The starting design is a nanobody of 115 residues, modelled against a DMP19 family protein from Flavobacteriales. All structures and effects described here come from computational prediction and may not match real binding.

Target sequence: MTIELVHELFTAIAEANTNPFRILDGQNILKGNPVAKNIFVSVNGDGLIKNGGFDTYLYEIKSGKITNTHVKQAFEEIGFTSGLEILNKARRSANLNALDMAYYQLDEEFEQLLTDYLQQHWDTPEFIAYCDSISFKRDQ

Starting nanobody: QVQLQESGGGLVQAGGSLRLSCAVSGIKVYRLNMYWYRQAPGKQRELVAIILFNGITDYADSAKGRFTISRDNTKNTVYLQMDNLKPEDTAVYYCNAVWRKQEYWGQGTQVTVSS

Predicted starting complex, target first:
């Protein structure tokens, strides 16, 4: 299991939820397969913080479909306790730059936890069925 | 250290095609918000295309329907496919990335479209 395969899956999940010709049109990823949800939410949350810091993250989750609660739950489910602790502090802190710097140290931990999480669920029947439903090829 | 290097520019006839490449080193391309800009002589640098870390793409009006941004995570490279080129597309094309609130720029690649 590689982080590159996780990002290929993430891309397939994102495309499936915006494709107007899918039979599941109007389906919300936040209500769908829990593994797909946790991957989608975690990658989006982490990416917002890693690119623009917590000030960008806090701005985006205020007006977006993915909320801070969704990101907290996804981080809990993948076991990203270190990231979750910093995330909780960011909601109460005036010094977001220090929290950005602390969060930036967690790249390898986040990627390892995300790949471990996907590996843990890779062969479950529900996840296999989900991959088939979005035409994602598991054997690459 | 994040570094960006453009390639694929050149001289092409109007109506032709080019594919620009932006090779990324020092970081995995799927972590980055990546942008293509262009600057014609005597003009301000303008945004052409966007690909975000989450795969969302967007285009300037002048590029829609003709240009396609994509990335290859295995080659750690972002592409700009430019079709149906026009003389007004003549410019230096730059790739740009934002990571941890810092901007990174390539050196640019010249695209010249002759009529």
């Amino acid at each position: 299991m590689t982080i590159e395969l996780v990002h290929e899956l993430f891309t397939a999940i994102a495309e499936a939820n915006t494709n107007p010709f899918r039979i599941l049109d109007g389906q919300n990823i936040l209500k769908g397969n829990p593994v797909a949800k946790n991957i989608f939410v975690s990658v989006n949350g982490d990416g917002l913080i890693k690119n623009g810091g917590f000030d960008t993250y806090l701005y985006e989750i205020k007006s977006g479909k993915i909320t801070n609660t969704h990101v907290k739950q996804a981080f809990e489910e993948i076991g990203f306790t270190s990231g979750l602790e910093i995330l909780n502090k960011a909601r109460r802190s005036a010094n977001l730059n220090a929290l950005d710097m602390a969060y930036y140290q967690l790249d390898e931990e986040f990627e390892q936890l995300l790949t471990d999480y996907l590996q843990q669920h890779w062969d479950t029947p529900e996840f296999i069925a989900y991959c088939d439903s979005i035409s994602f090829k598991r054997d690459q | 250290q994040v570094q960006l290097q453009e390639s694929g520019g050149g001289l092409v006839q109007a109506g032709g095609s080019l594919r620009l490449s932006c090779a990324v080193s020092g970081i995995k391309v799927y972590r980055l918000n990546m942008y293509w800009y262009r600057q014609a002589p005597g003009k301000q640098r303008e945004l052409v295309a966007i690909i975000l870390f989450n795969g969302i793409t967007d285009y300037a009006d002048s590029a829609k329907g003709r240009f396609t941004i994509s990335r290859d995570n295995t080659k750690n490279t972002v592409y700009l496919q430019m079709d149906n080129l026009k003389p007004e597309d003549t410019a230096v094309y730059y790739c740009n990335a934002v990571w941890r609130k810092q901007e990174y720029w390539g050196q640019g690649t010249q695209v010249t479209v002759s009529s």

Numbering is sequential along each chain, with no antibody scheme applied. Residues belong to the nanobody unless marked as the target's.

The nanobody lies against a largely helical surface. In CDR1, Lys28 and Tyr30 meet target Glu4 and His7, while Arg31 and Asn33 hydrogen-bond to target Asn51. In CDR2, Phe53 and Asn54 cover target Phe10, Asn44, Gly47 and Leu48. In CDR3, Trp99 rests on target Lys50, and Arg100 and Lys101 reach acidic side chains. This design serves as the first lead.

## Design 1: positions 28, 53 and 101

Lys28 to Arg, Phe53 to Ser and Lys101 to Asn are combined. Lys28 pairs with target Glu4, Phe53 lies on target Asn44, Gly47 and Leu48, and Lys101 forms salt bridges with target Asp55 and Asp100. The combination is predicted to be strongly deleterious. No reliable pose emerges, perhaps because an aromatic ring and a positive charge are removed together.

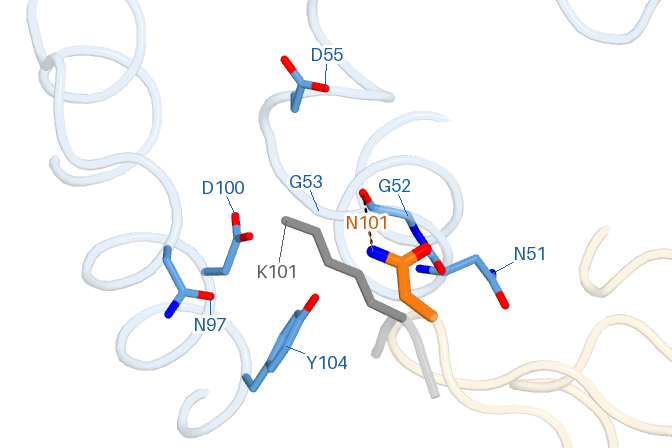
Lys101 to Asn near target Asn51, Asp55, Asn97 and Asp100, with the old side chain gray, the new one orange and target residues blue. Throughout, dashed lines are the polar contacts of just the one model drawn; a bond that most other predictions lack is treated as absent in the text.

## Design 2: position 58

Asp58 to Glu lengthens a CDR2 residue that has no stable contact with the target. The predicted effect is neutral, and the lead is unchanged. Glu58 keeps the charge and likewise finds no partner.

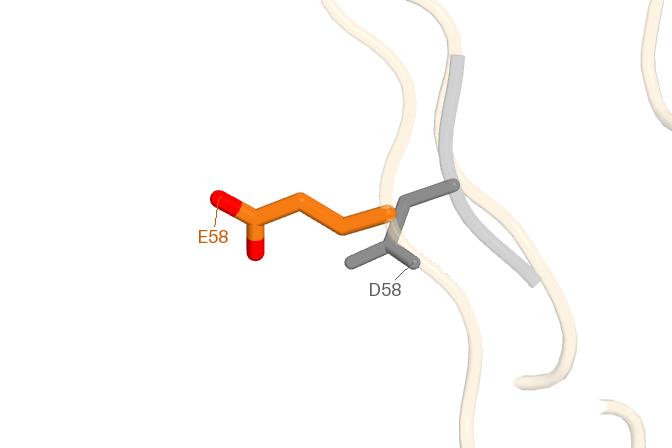
Asp58 to Glu, with no target residue near enough to draw.

## Design 3: position 56

Ile56 to Phe alters another CDR2 residue without a lasting contact. This too is predicted to be neutral and is not adopted. The ring reaches target Pro20 and Phe21, but that packing apparently adds little.

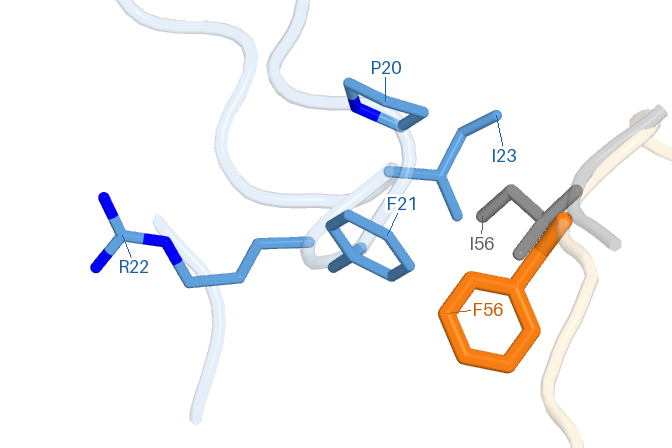
Ile56 to Phe beside target Pro20, Phe21, Arg22 and Ile23.

## Design 4: positions 28, 31 and 33

The substitutions are Lys28 to Tyr, Arg31 to His and Asn33 to Tyr. Lys28 pairs with target Glu4, Arg31 pairs with target Asp107 and Glu111, and Asn33 hydrogen-bonds to target Asn51. Together the changes are predicted to diminish binding. Tyr28 only grazes the target, His31 trades its salt bridges for a hydrogen bond to target Glu111, and Tyr33 merely packs against target Asn51. Weaker charge pairing is a plausible cause.

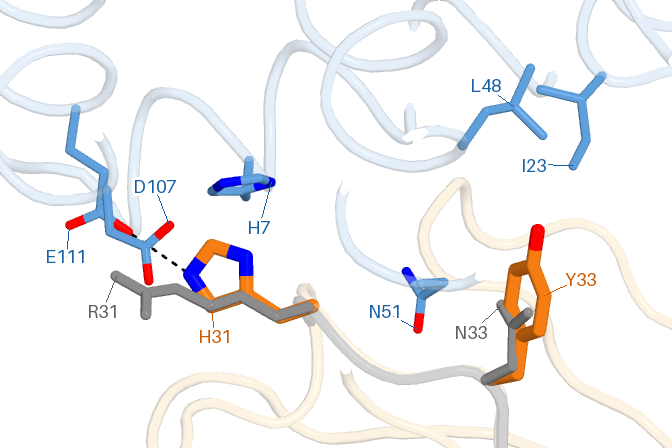
Arg31 to His and Asn33 to Tyr near target Asn51, Asp107 and Glu111.

## Design 5: positions 30, 31 and 32

Tyr30 to Thr, Arg31 to Thr and Leu32 to His remodel CDR1. Tyr30 rests on target His7, Arg31 supplies salt bridges, and Leu32 brushes target Asn51. The set is predicted to be deleterious. Both threonines contact target His7, but the salt bridges at position 31 vanish and Phe53 leaves target Leu48. Either loss could contribute.

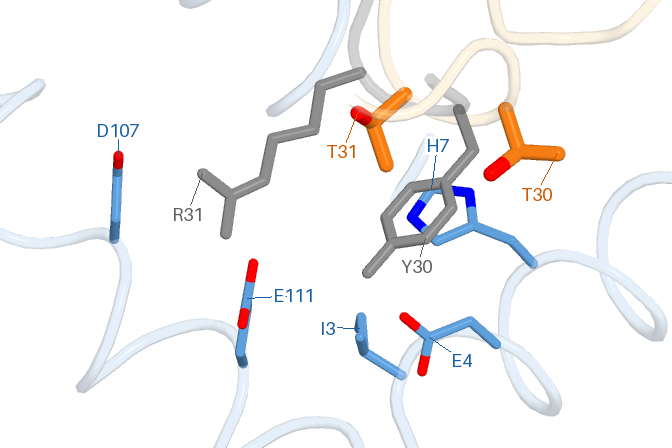
Arg31 to Thr and Tyr30 to Thr near target His7, Asp107 and Glu111.

## Design 6: positions 31, 53 and 54

This design combines Arg31 to Gln, Phe53 to Tyr and Asn54 to Asp. Arg31 engages target Asp107 and Glu111, Phe53 covers target Gly47 and its neighbours, and Asn54 touches target Phe10 and hydrogen-bonds to target Asn44. The changes are predicted to diminish binding sharply. The pose is too uncertain to interpret, although a shift toward negative charge may suit this acidic surface poorly.

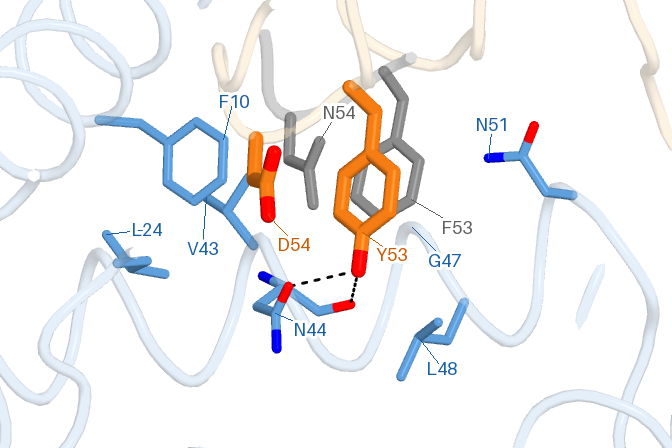
Phe53 to Tyr and Asn54 to Asp near target Phe10, Asn44, Gly47 and Leu48.

## Design 7: positions 56, 58 and 100

Ile56 to Phe and Asp58 to Glu return alongside Arg100 to Lys. Of the old residues, only Arg100 has steady contacts, with target Lys50, Asn51, Tyr104 and Asp107. The combination is predicted to be beneficial and becomes the current lead.

Phe56 again meets target Pro20 and Phe21, while Glu58 stays free. Lys100 loses the backbone bond to target Asn51 but keeps the other contacts, including the salt bridge to target Asp107, which Arg31 now gives up. The CDR2 substitutions are each neutral alone, which points to Lys100, but a joint effect cannot be excluded.

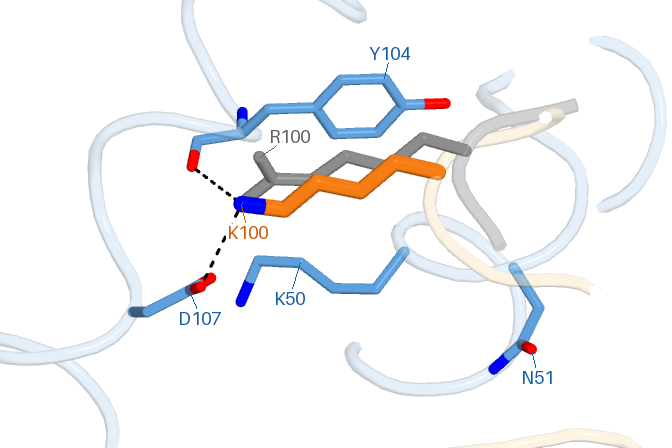
Arg100 to Lys among target Lys50, Asn51, Tyr104 and Asp107.

## Design 8: positions 30, 53 and 56

Tyr30 to Phe, Phe53 to Tyr and Phe56 to Met are introduced together. In the current lead, Tyr30 contacts target Glu4 and His7, Phe53 covers target Asn44, Gly47 and Leu48, and Phe56 meets target Pro20 and Phe21. The result is predicted to be deleterious. Phe30 still packs but loses a hydrogen bond to target Glu4, and Met56 disengages. Tyr53 bonds to the backbone of target Asn44 and leaves target Leu48, suggesting that its hydroxyl displaces the ring.

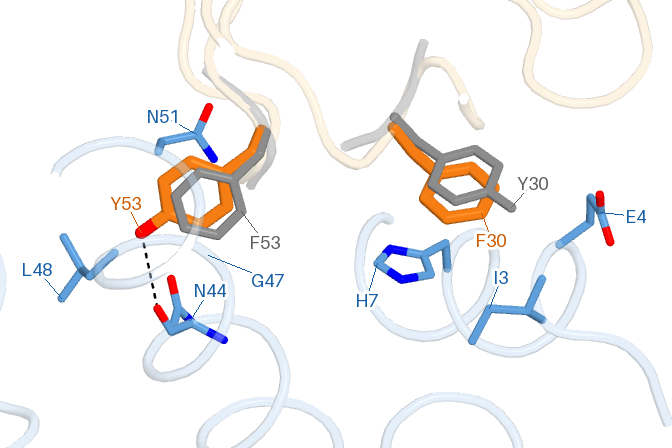
Phe53 to Tyr and Tyr30 to Phe near target Glu4, His7, Asn44 and Leu48.

## Design 9: position 56

Phe56 to Met alone replaces the ring lying on target Pro20 and Phe21. It is predicted to boost binding and joins the current lead. Met56 has no stable contact, but Phe53 gains target Phe10, Trp99 gains target Asn51 and Lys100 packs against target Lys50, while Lys101 releases target residues 51 to 53. The flexible side chain may let the nanobody settle differently. The loss in design 8 therefore probably arises from its other substitutions.

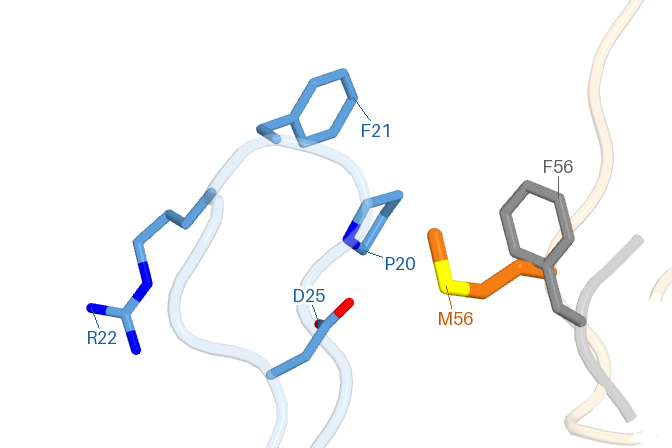
Phe56 to Met beside target Pro20, Phe21, Arg22 and Asp25.

## Design 10: position 33

Asn33 to Glu changes a residue that packs and hydrogen-bonds with target Asn51. The substitution is predicted to be strongly deleterious. Glu33 keeps both interactions, but the packing gained in design 9 disappears. A longer, charged side chain may be hard to accommodate so near the centre of the interface.

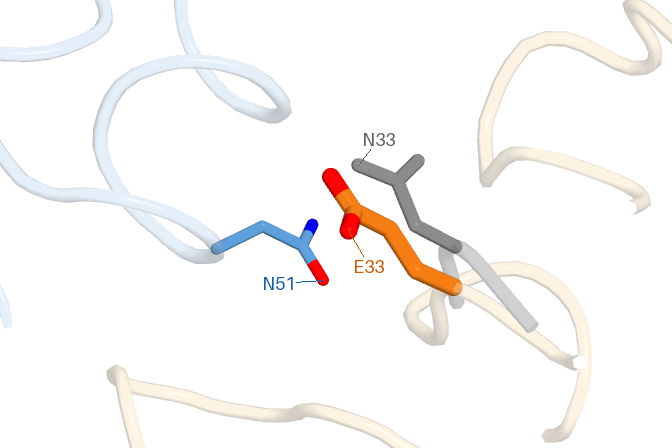
Asn33 to Glu beside target Asn51.

## Design 11: position 53

Phe53 to Leu replaces the ring covering target Phe10, Asn44, Gly47 and Leu48. This is predicted to diminish binding greatly. Leu53 retains only target Phe10 and Gly47. Hydrophobicity alone seems insufficient, probably because a broad, flat ring better covers the helix surface left exposed by glycine.

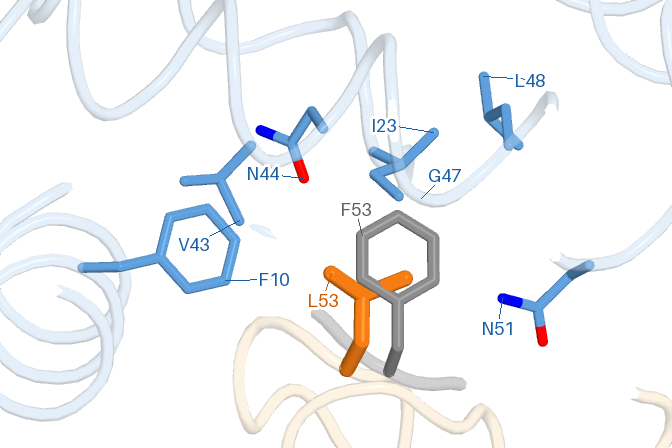
Phe53 to Leu near target Phe10, Asn44, Gly47 and Leu48.

## Design 12: position 32

Leu32 to Asp alters a residue that only brushes target Asn51. The predicted effect is strongly deleterious. Asp32 is equally marginal, so its own contacts offer no explanation. Asn33, Phe53 and Trp99 all lose some packing, suggesting that leucine helps to shape the loop.

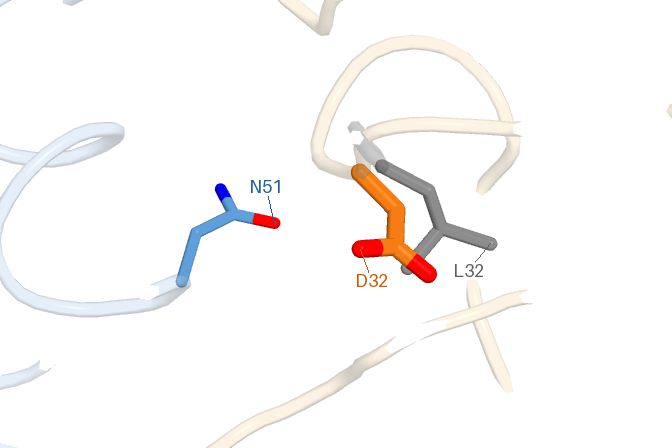
Leu32 to Asp beside target Asn51.

## Design 13: position 31

Arg31 to Lys changes the residue that pairs with target Glu111 and makes a backbone hydrogen bond with target Asn51. The exchange is predicted to be neutral, and Arg31 stays. Lysine preserves both interactions, so either long, positive side chain appears adequate.

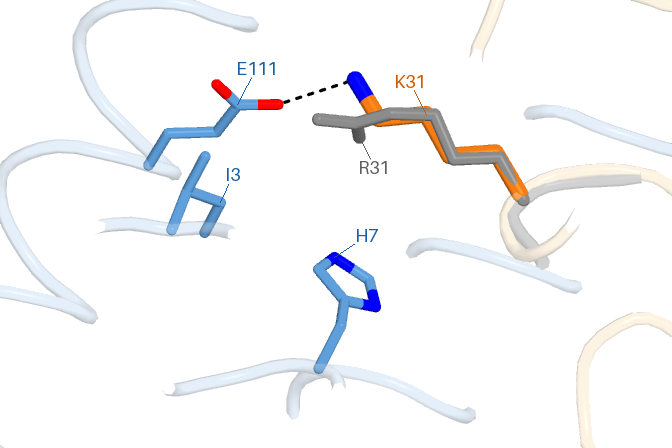
Arg31 to Lys near target Ile3, His7 and Glu111.

## Design 14: position 30

Tyr30 to His exchanges the ring resting on target His7. The substitution is predicted to be beneficial and enters the current lead. His30 keeps that packing, and Thr57 in CDR2 gains a hydrogen bond to target Arg22. The smaller ring may permit a slight repositioning, although the local contacts do not explain the gain.

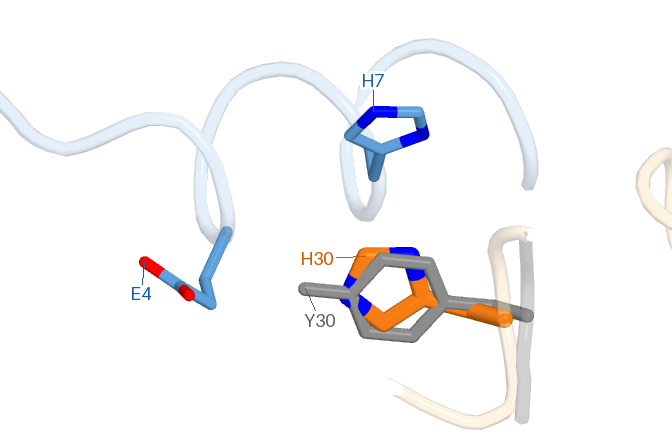
Tyr30 to His beside target Glu4 and His7.

## Design 15: positions 28, 32 and 53

The substitutions are Lys28 to Arg, Leu32 to Ile and Phe53 to Trp. Lys28 now only grazes target Glu4, Leu32 brushes target Asn51, and Phe53 spans target Phe10, Asn44, Gly47 and Leu48. The set is predicted to diminish binding substantially, even though Arg28 forms a salt bridge with target Glu4. Trp53 bonds to the backbone of target Val43 but leaves target Phe10, and Thr57 loses its hydrogen bond. The larger ring may fit poorly, or Ile32 may disturb CDR1.

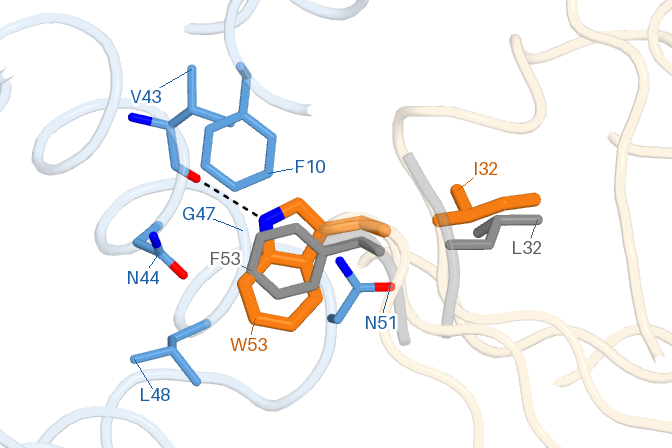
Phe53 to Trp and Leu32 to Ile near target Phe10, Val43, Asn44 and Asn51.

## Design 16: position 31

Arg31 to Pro replaces the partner of target Glu111. It is predicted to be strongly deleterious. The backbone bond to target Asn51 survives, but the salt bridge and the Thr57 hydrogen bond are lost. Set against the neutral lysine, this suggests that the charge matters, though proline may also constrain the loop.

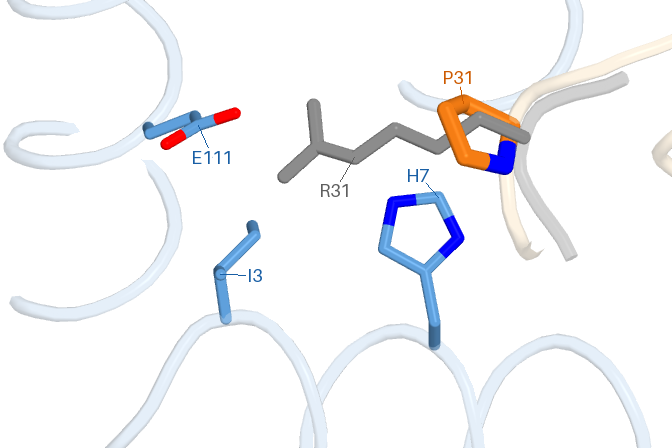
Arg31 to Pro near target Ile3, His7 and Glu111.

## Design 17: positions 32, 53 and 100

Leu32 to Tyr, Phe53 to Trp and Lys100 to Val are combined. Leu32 brushes target Asn51, Phe53 covers the patch around target Gly47, and Lys100 engages target Lys50, Tyr104 and Asp107. The changes are predicted to diminish binding severely, and no dependable pose is found. Added bulk and a lost charge could both contribute.

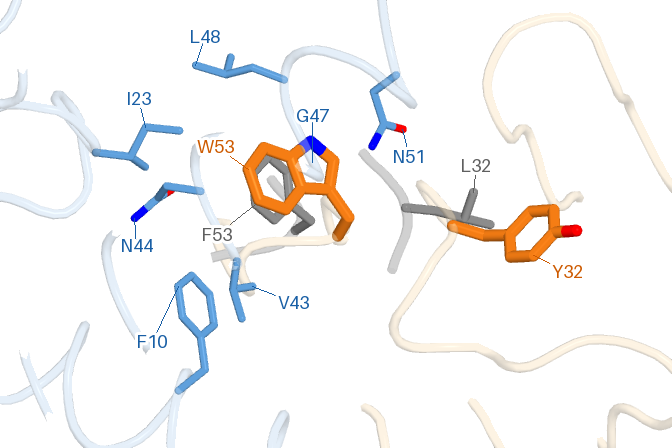
Phe53 to Trp and Leu32 to Tyr near target Phe10, Gly47, Leu48 and Asn51.

## Final design and target preferences

The best design overall is design 14, which differs from the start by Tyr30 to His, Ile56 to Met, Asp58 to Glu and Arg100 to Lys. It is predicted to bind far better than the starting nanobody, and its interface is modelled with confidence.

Final sequence: QVQLQESGGGLVQAGGSLRLSCAVSGIKVHRLNMYWYRQAPGKQRELVAIILFNGMTEYADSAKGRFTISRDNTKNTVYLQMDNLKPEDTAVYYCNAVWKKQEYWGQGTQVTVSS

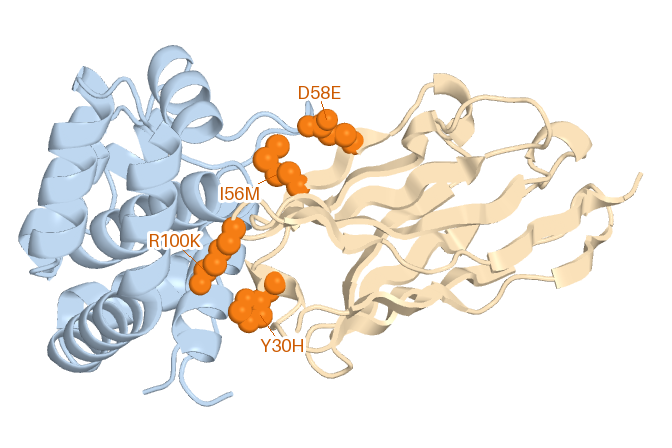
The final complex, with the target pale blue, the nanobody pale orange and the side chains that differ from the start as orange spheres.

The predictions favor positive side chains facing the target's acidic residues: Arg or Lys at position 31 for target Glu111, Lys100 for target Asp107, and Lys101 for target Asp100. They also favor Phe53 over target Phe10, Asn44, Gly47 and Leu48, and a compact His30 ring on target His7. Neutral Asn33 and Trp99 flank target Asn51, although Trp99 is never varied. Leu32 is preferred despite its minimal contact, and Met56 is preferred to phenylalanine despite having no steady contact.

The predictions argue against acidic residues at positions 32 and 33, loss of the positive charge at 31, and replacement of Phe53. Every design altering that ring fares worse, though only leucine is tested alone. Extra contacts at the periphery do not by themselves appear to improve predicted binding.